# Shaping a two-helix minibinder against an archaeal ArsR-type protein

The target was an ArsR-type helix-turn-helix domain-containing protein from a Euryarchaeota archaeon. Its site was a mostly helical surface where aromatic and aliphatic side chains lay among arginines. The binder had 85 residues, forming an acidic leading loop and two helices.

Target sequence: MASRTALDHPTRRRIHQRVLLLPGDHYRSITKALKLSEGAARHHLRILVRSRLLYEERVDGRLRYYPRGTPSAERLRKLFQKHWKYRSLRYRVLLAVRTLREARPATIASFLDVSRQLAAYHLSRLAATGKLRVVGGKYLPP

Starting binder sequence: QDFFFDDDDDDSDEEFLRFLDALWDAFEEKFDKLFADYLRSRSRNSSDPFGTGSTVSVFQRFIESMFAAMERALEKAAEKFLRAQ

Backbone model:
């Protein structure tokens, strides 16, 4: 259980906020950006880690700091990942049609290495919203 | 336990998804221009009109690089949205 009373201290709030904005930020970058002495920064970072508001991990020879997720944050992260997966593929399908100038669903599936069903779904939705035209079973830019 | 995932968050989920859609729409608007410039540049330098294999490879590298950068930017914006709640 994360302890939010650690954030009553203004400097710890600033450090916590920076790590939320830049997950994986390393010790020296934090001290430089917030103009903290090394001793002060080490002290506050230790408190934030003990309070379970951050966690630390050594990556590429540097000690880096990450926000420790809450149940609400973890839920929203999963919503983000599902939404990202949907929107990124939809846009890749659109760009693939623009690249190829015209394409059947099977062509898009092969080009993007996805199932024909998934390609056809996104092509159909893009046509329904006016982002593509359909002529003789082929999808084209509008 | 399971208390942390309360059903009362449904309205905030919809607001969060609308926020993400707005970010994606803004991104697509900017990237559409960059991609159009990219396609014109390839057409202008078309020493290989058969570049179908090259087209797939170049397309994949371009998209992967751009989407990796965008995923990091959108994830950061989503975390900022969460803090504003």
């Amino acid at each position: 259980m994360a302890s939010r009373t650690a954030l009553d201290h203004p400097t710890r709030r600033r450090i916590h906020q920076r790590v939320l904005l830049l997950p994986g930020d390393h010790y020296r970058s934090i001290t430089k950006a917030l103009k903290l002495s090394e001793g002060a920064a080490r002290h506050h970072l230790r408190i934030l880690v003990r309070s379970r508001l951050l966690y630390e991990e050594r990556v590429d020879g540097r000690l880096r700091y990450y926000p420790r997720g809450t149940p609400s944050a973890e839920r929203l992260r999963k919503l983000f990942q599902k939404h990202w997966k949907y929107r990124s593929l939809r846009y890749r399908v659109l760009l693939a049609v623009r690249t190829l100038r015209e394409a059947r669903p099977a062509t898009i599936a092969s080009f993007l290495d996805v199932s024909r069903q998934l390609a056809a779904y996104h092509l159909s939705r893009l046509a329904a919203t006016g982002k593509l035209r359909v002529v003789g079973g082929k999808y084209l830019p509008p | 336990q399971d208390f942390f995932f309360d059903d009362d968050d449904d309205d905030s989920d919809e607001e969060f998804l609308r926020f993400l859609d707005a970010l994606w729409d803004a991104f697509e608007e900017k990237f559409d221009k960059l991609f159009a410039d990219y396609l014109r540049s390839r057409s202008r330098n078309s020493s290989d009109p058969f570049g179908t294999g090259s087209t797939v490879s170049v397309f994949q590298r371009f998209i992967e690089s751009m989407f990796a950068a965008m995923e990091r930017a959108l994830e950061k914006a989503a975390e900022k949205f969460l803090r504003a709640q």

All structures and binding outcomes here came from modelling, and none was measured. Each round made swaps in the binder and was compared with the parent sequence, the best design up to that point.

## The leading loop and the helical face

Round 1 put glutamate in place of Asp7 and threonine in place of Ile63, and predicted affinity rose. Position 7, in the loop, had no lasting contact either way. On helix 2, Ile63 had rested against target Arg92, whereas threonine only grazed target Leu95. The binder's Phe3 and Phe4 gained packing on target Tyr86, which may have helped, though neither swap obviously explained the gain. This became the parent sequence.

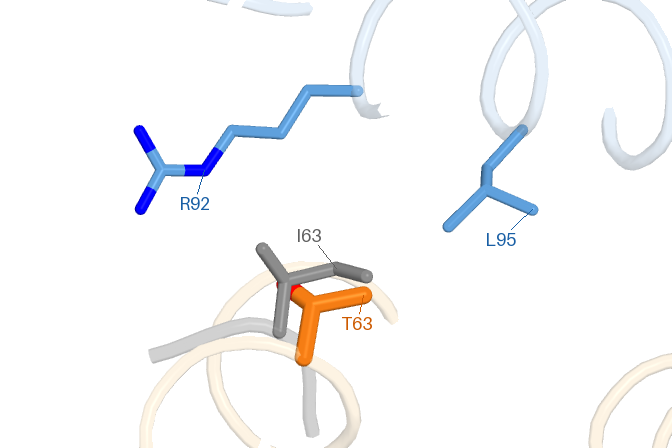
Threonine in place of Ile63 near target Arg92 and Leu95, with the old side chain gray, the new one orange and target residues blue. The close-ups each come from a single predicted structure, whose polar contacts are dashed; the text goes by what most predictions agree on, which may be fewer bonds.

Round 2 tried valine in place of Phe3, lysine in place of Leu20, aspartate in place of Glu75 and glutamine in place of Leu82. The variant was far less likely to bind, by the model, and was dropped. No reliable pose emerged. Leu20 had lain against target Phe80 and His83, and Leu82 against target Leu76, so polar replacements plausibly spoiled hydrophobic packing.

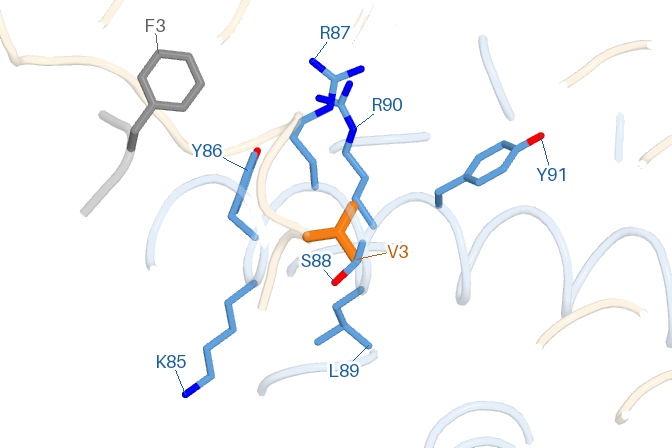
Valine in place of Phe3 near target Tyr86, with the variant laid onto the earlier pose.

With lysine in place of Val56 and glycine in place of Glu75, round 3 left predicted affinity about level, and the parent sequence stayed. Lys56 still touched target Phe111, adding a salt bridge to target Asp113 and a hydrogen bond to the backbone of target Ser110. However, glycine scarcely reached target Phe80, the pose shifted and the loop left target Tyr86, so gains and losses may have cancelled.

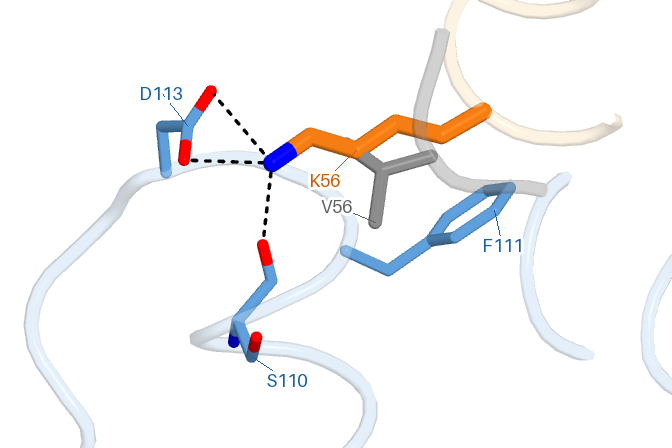
Lysine in place of Val56, with target Ser110, Phe111 and Asp113.

Round 4 combined aspartate in place of Phe5, phenylalanine in place of Leu17, isoleucine in place of Phe67 and alanine in place of Glu71. Predicted affinity fell, and the set was discarded. Asp5 lost the ring's contacts with target Leu79 and Lys82, though Phe17 picked up that leucine. Ile67 reached target Trp84 but gave up Ser88 and Tyr91, while Ala71 stayed against the same tryptophan. Reduced packing was a possible cause.

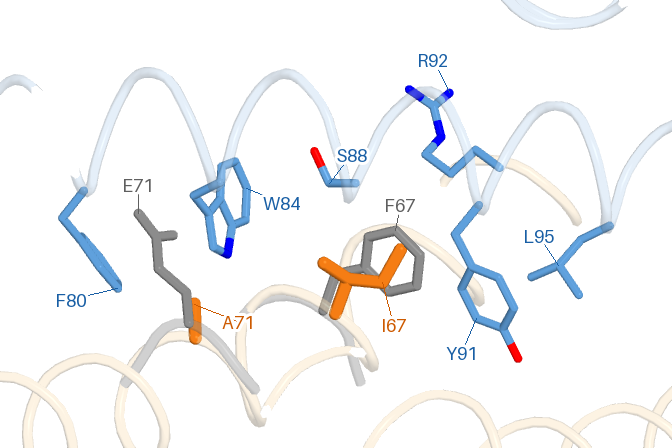
Isoleucine in place of Phe67 and alanine in place of Glu71, near target Trp84, Tyr91 and Arg92.

## The surfaces around target Phe111, Tyr91 and Trp84

Leucine in place of Phe59 and asparagine in place of Glu75, in round 5, were predicted to be damaging and were not kept. Phe59 had spanned the target's Leu95, Ala96, Thr99, Phe111 and Leu112; leucine retained only Thr99 and Phe111. Asn75 kept target Phe80 and gained a hydrogen bond to the backbone of target Pro23, so an underfilled hydrophobic patch seemed the likelier problem.

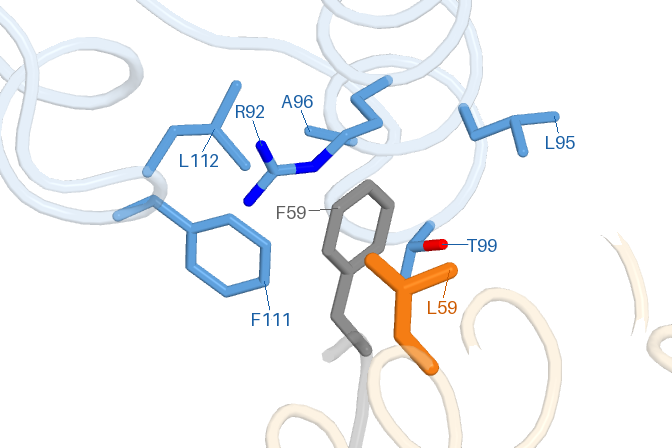
Leucine in place of Phe59, among target Leu95, Ala96, Thr99, Phe111 and Leu112.

Round 6 introduced lysine in place of Glu28, valine in place of Phe31, glycine in place of Ser43 and tyrosine in place of Phe59. Predicted affinity fell sharply, and the parent sequence stood. The model could not place this binder with confidence. Glu28 had paired with target Arg87, which lysine would be expected to repel, and tyrosine brought a hydroxyl to a largely nonpolar patch. Either could have contributed.

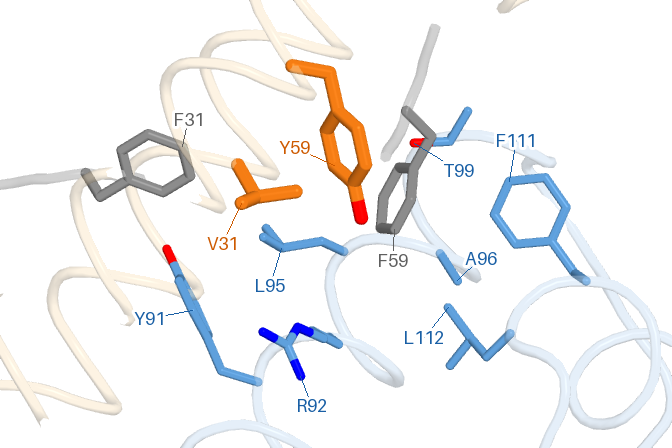
Tyrosine in place of Phe59 and valine in place of Phe31 near target Tyr91, Leu95 and Phe111, laid onto the earlier pose.

In round 7, alanine in place of both Glu28 and Phe31 came with phenylalanine in place of Leu74 and leucine in place of Glu75. This set was predicted to be severely damaging and was rejected. The pose moved, Ala28 had no salt bridge to target Arg87, and Ala31 kept target Tyr91 but lost Leu95. Both helix 2 positions retained their partners, pointing tentatively to helix 1.

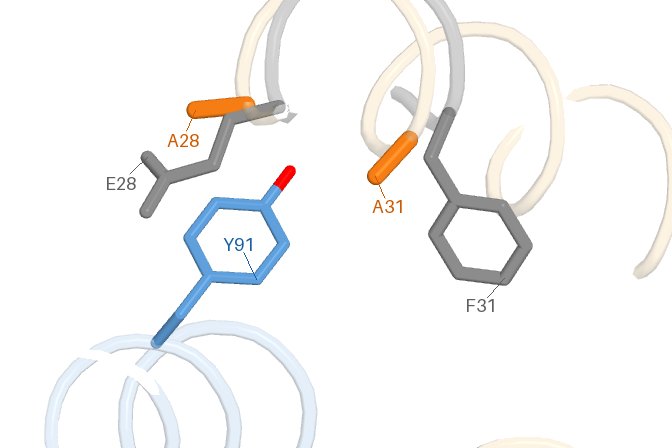
Alanine in place of Glu28 and Phe31 beside target Tyr91, with the old binder laid onto the new pose.

Round 8 paired phenylalanine in place of Leu74 with threonine in place of Glu75, and was predicted to be tolerated, without displacing the parent sequence. Phe74 covered target Phe80 and Trp84 as leucine had, while Thr75 only brushed the former. This strengthened the suspicion that the alanines had caused the previous loss.

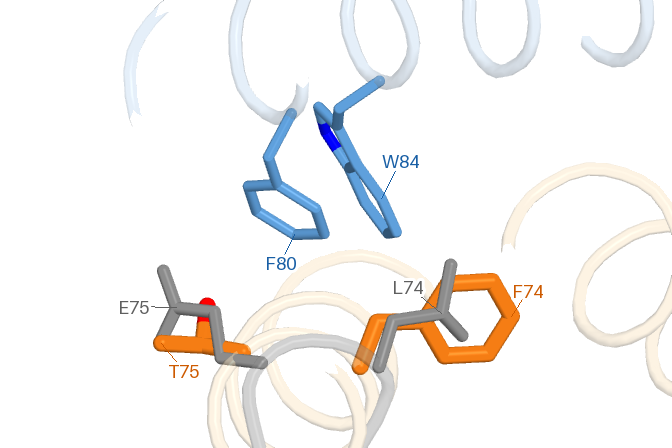
Phenylalanine in place of Leu74 and threonine in place of Glu75, against target Phe80 and Trp84.

Round 9 used phenylalanine in place of Trp24, lysine in place of Val56, leucine in place of Phe67 and arginine in place of Glu71. The combination was predicted to be advantageous and became the parent sequence. Phe24 preserved tryptophan's contacts with the target's His83, Trp84, Arg87, Ser88 and Tyr91. Lys56 again reached target Ser110 and Asp113, and Leu67 lay against target Trp84 and Arg92. Arg71 kept that tryptophan, adding packing on target Phe80 and a hydrogen bond to target Gln81. Long side chains that both pack and make polar bonds may suit these edges, but no swap could be credited alone.

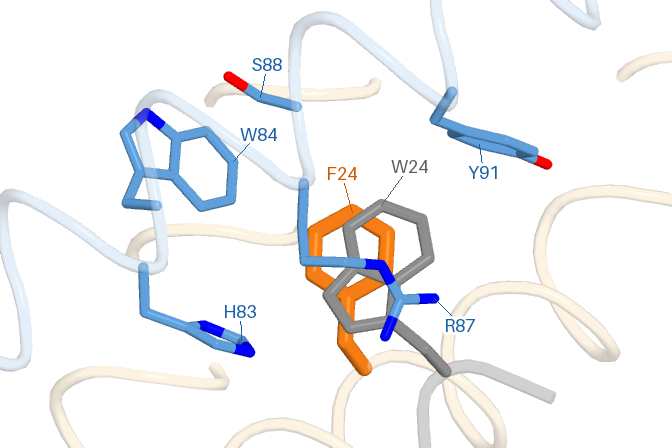
Phenylalanine in place of Trp24, with target His83, Trp84, Arg87, Ser88 and Tyr91.

## Along helix 1 and the end of helix 2

Round 10 placed glutamine at Leu17, methionine at Phe35, phenylalanine at Met66 and leucine at Glu79. Predicted affinity dropped steeply, so none was retained. Gln17 traded target Leu79 for His83, Met35 stayed on target Leu95, and the other two made little or no contact. The pose shifted and binder Phe24 lost target Ser88 and Tyr91, suggesting a disturbed central fit.

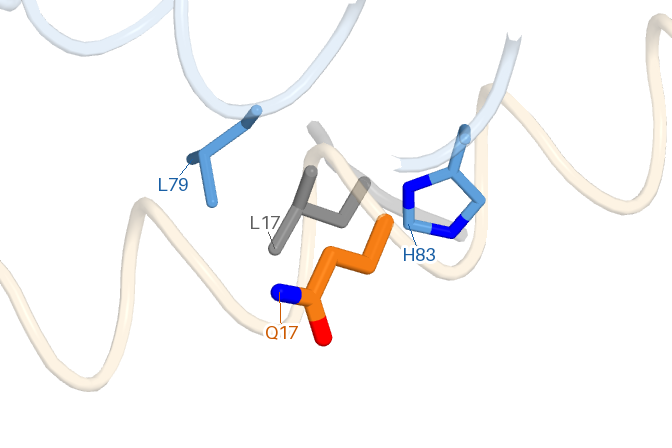
Glutamine in place of Leu17 near target Leu79 and His83, with the old binder laid onto the new pose.

Round 11 tested alanine in place of Leu20, tyrosine in place of Phe31, leucine in place of Glu79 and histidine in place of Leu82. The result was less likely to bind, by the model, and was set aside. Ala20 no longer reached target Phe80, and in the shifted pose binder Asp21 lost its hydrogen bond to target His83. Tyr31 and His82 kept their predecessors' partners, and Leu79 gained target Leu76 and Arg77, leaving the shortened residue 20 a reasonable suspect.

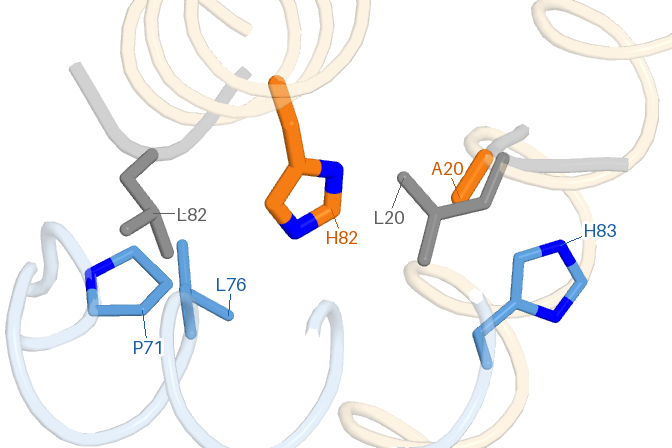
Histidine in place of Leu82 and alanine in place of Leu20, near target Leu76 and His83, with the old binder laid onto the new pose.

Round 12 brought tyrosine in place of both Asp6 and Glu28, leucine in place of Phe16 and isoleucine in place of Phe59. Predicted affinity fell a long way, and the parent sequence remained. Tyr6 stayed free, and Leu16 held target Leu76 and Leu79. As the pose shifted, Tyr28 bonded to the backbone of target Arg87 with no salt bridge, and Ile59 merely skimmed target Thr99. Two anchors had apparently weakened together.

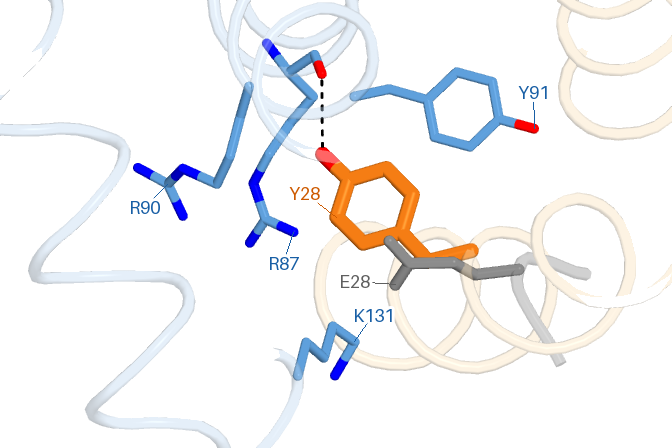
Tyrosine in place of Glu28 near target Arg87, Tyr91 and Lys131, with the old binder laid onto the new pose.

Aspartate in place of Gln1 and valine in place of Phe35 were predicted to be tolerated in round 13, though not adopted. Residue 1 made no persistent contact, and valine still met target Leu95, so a ring seemed unnecessary there. Binder Glu28 and Asp32 lost hydrogen bonds to target Tyr91, while binder Tyr38 gained one to target Thr99.

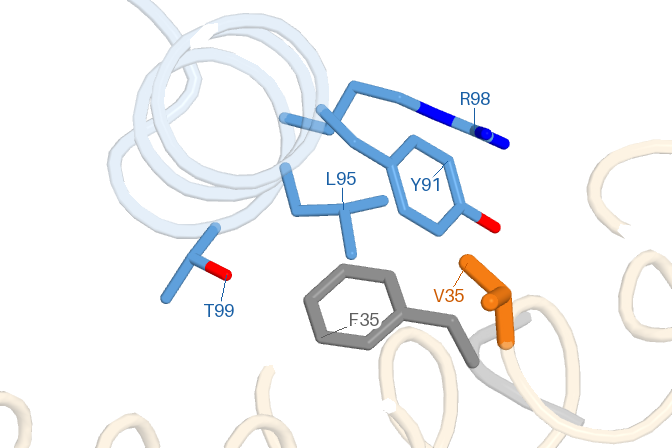
Valine in place of Phe35, near target Leu95 and Arg98.

Round 14, with tyrosine in place of Phe16 and tryptophan in place of Phe59, was much less likely to bind, by the model, and went no further. No dependable pose was found. A hydroxyl beside target Leu76 and Leu79 might have been hard to bury, or the larger ring at 59 might not have fitted.

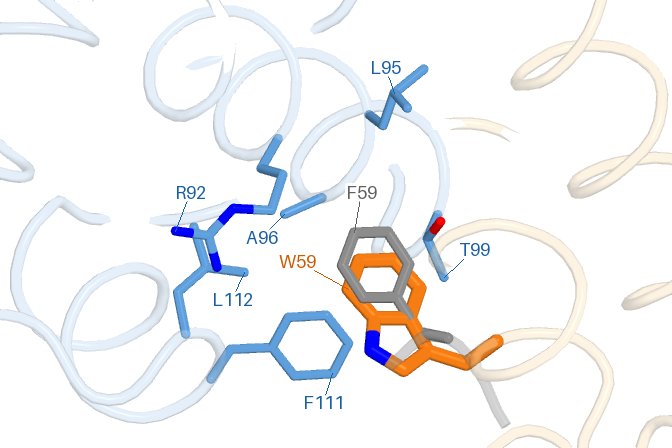
Tryptophan in place of Phe59 near target Leu95, Thr99 and Phe111, laid onto the earlier pose.

## Around target Arg87 and Arg98

Round 15 had glutamate in place of Asp13, arginine in place of Glu15, valine in place of Glu28 and leucine in place of Thr55. Predicted affinity fell, and the swaps were abandoned. Glu13 switched its salt bridge from target Arg75 to Lys82, Arg15 stayed free, and Leu55 added target Thr99. Val28 found extra packing but could not pair with target Arg87. The shifted pose also pulled binder Leu20 off target Phe80 and His83, perhaps outweighing the gains.

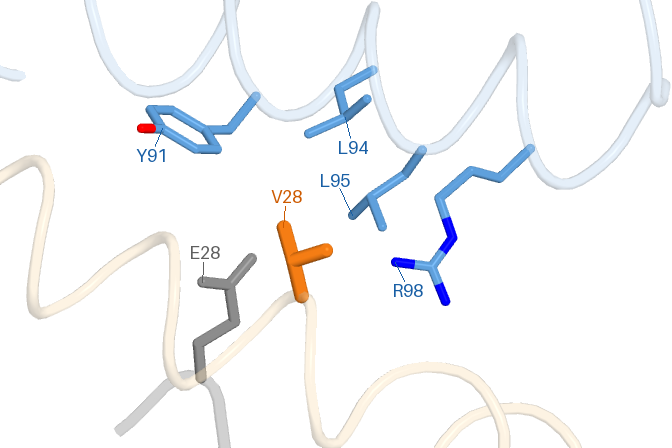
Valine in place of Glu28 near target Tyr91, Leu94, Leu95 and Arg98, with the old binder laid onto the new pose.

Round 16 combined aspartate in place of Glu28, methionine in place of Leu39, isoleucine in place of Thr63 and serine in place of Leu82. It was predicted to be very damaging and was not carried forward. In an altered pose, Asp28 paired with target Arg90 instead of Arg87, and Met39 moved from target Arg98 to Thr99. Ile63 packed on target Leu95, but Ser82 hardly reached target Leu76. The blame could not be apportioned.

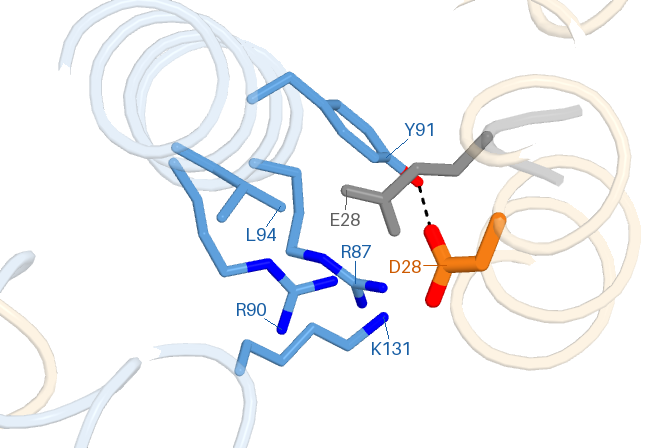
Aspartate in place of Glu28, near target Arg87, Arg90 and Tyr91.

Round 17 kept both charges, with aspartate in place of Glu28 and glutamate in place of Asp32. Predicted affinity fell heavily, leaving the parent sequence in place. Asp28 paired with target Arg87 and Arg90, and Glu32 with target Arg98 and Lys131. Yet residue 32 lost its hydrogen bonds to target Tyr91, and binder Phe24 lost packing there. Side-chain length apparently mattered beyond charge, although round 13 had lost the same bonds without evident cost.

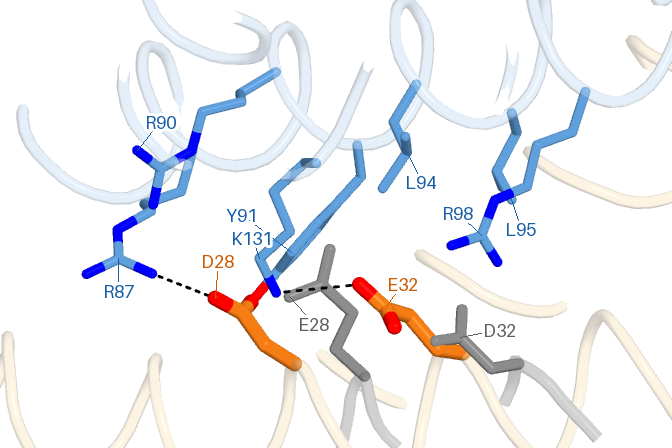
Aspartate in place of Glu28 and glutamate in place of Asp32, among target Arg87, Arg90, Tyr91, Arg98 and Lys131.

Round 18 tried tryptophan in place of Phe35 and valine in place of Thr55. Predicted affinity was essentially unchanged, and the parent sequence was kept. Trp35 stayed on target Leu95 and added a hydrogen bond to target Thr99, while Val55 maintained contact with target Phe111. Both positions seemed accommodating.

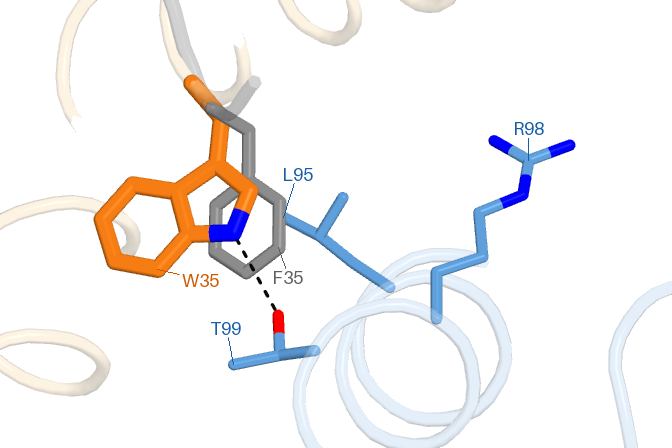
Tryptophan in place of Phe35, with target Leu95, Arg98 and Thr99.

## What this target wants from a binder

The best design overall came from round 9. It carried Glu7, Phe24, Lys56, Thr63, Leu67 and Arg71, and had a confidently modelled interface and higher predicted affinity than the start.

Final binder sequence: QDFFFDEDDDDSDEEFLRFLDALFDAFEEKFDKLFADYLRSRSRNSSDPFGTGSTKSVFQRFTESMLAAMRRALEKAAEKFLRAQ

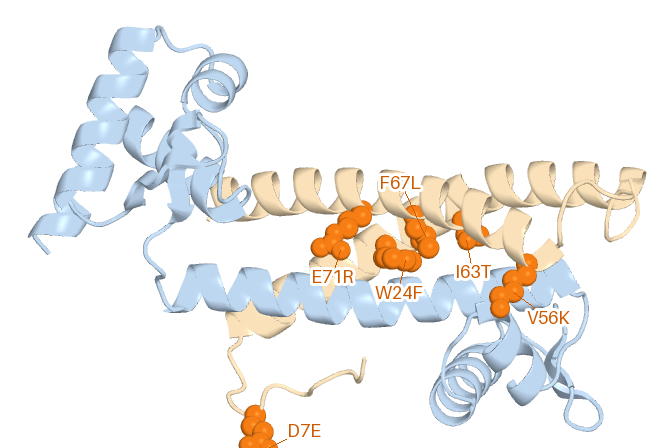
The whole final complex, with the target pale blue, the binder pale orange and side chains that differ from the start as orange spheres.

The predictions favored a hydrophobic face flanked by well-placed charges, with the caveat that swaps always came in groups. On the binder, that meant Phe16 and Leu20 against the target's Leu76 to His83 stretch, an aromatic residue at 24, and Leu82 against target Leu76. Phe59 suited the target's patch around Leu95 and Phe111; every variant replacing it fared worse.

They also favored the binder's acids Asp21, Asp25 and Glu28 facing target Arg87, Asp13 facing Arg75, and Asp32 facing Arg98. Every variant replacing Glu28 lost predicted affinity, even with aspartate. Binder Lys56 and Arg71 offered polar contacts at the edges, while positions 35, 74 and 75 allowed some variety.

By these predictions, a design should avoid shrinking residue 20 or making it charged, resizing residue 59, or accepting extra salt bridges at the expense of central packing.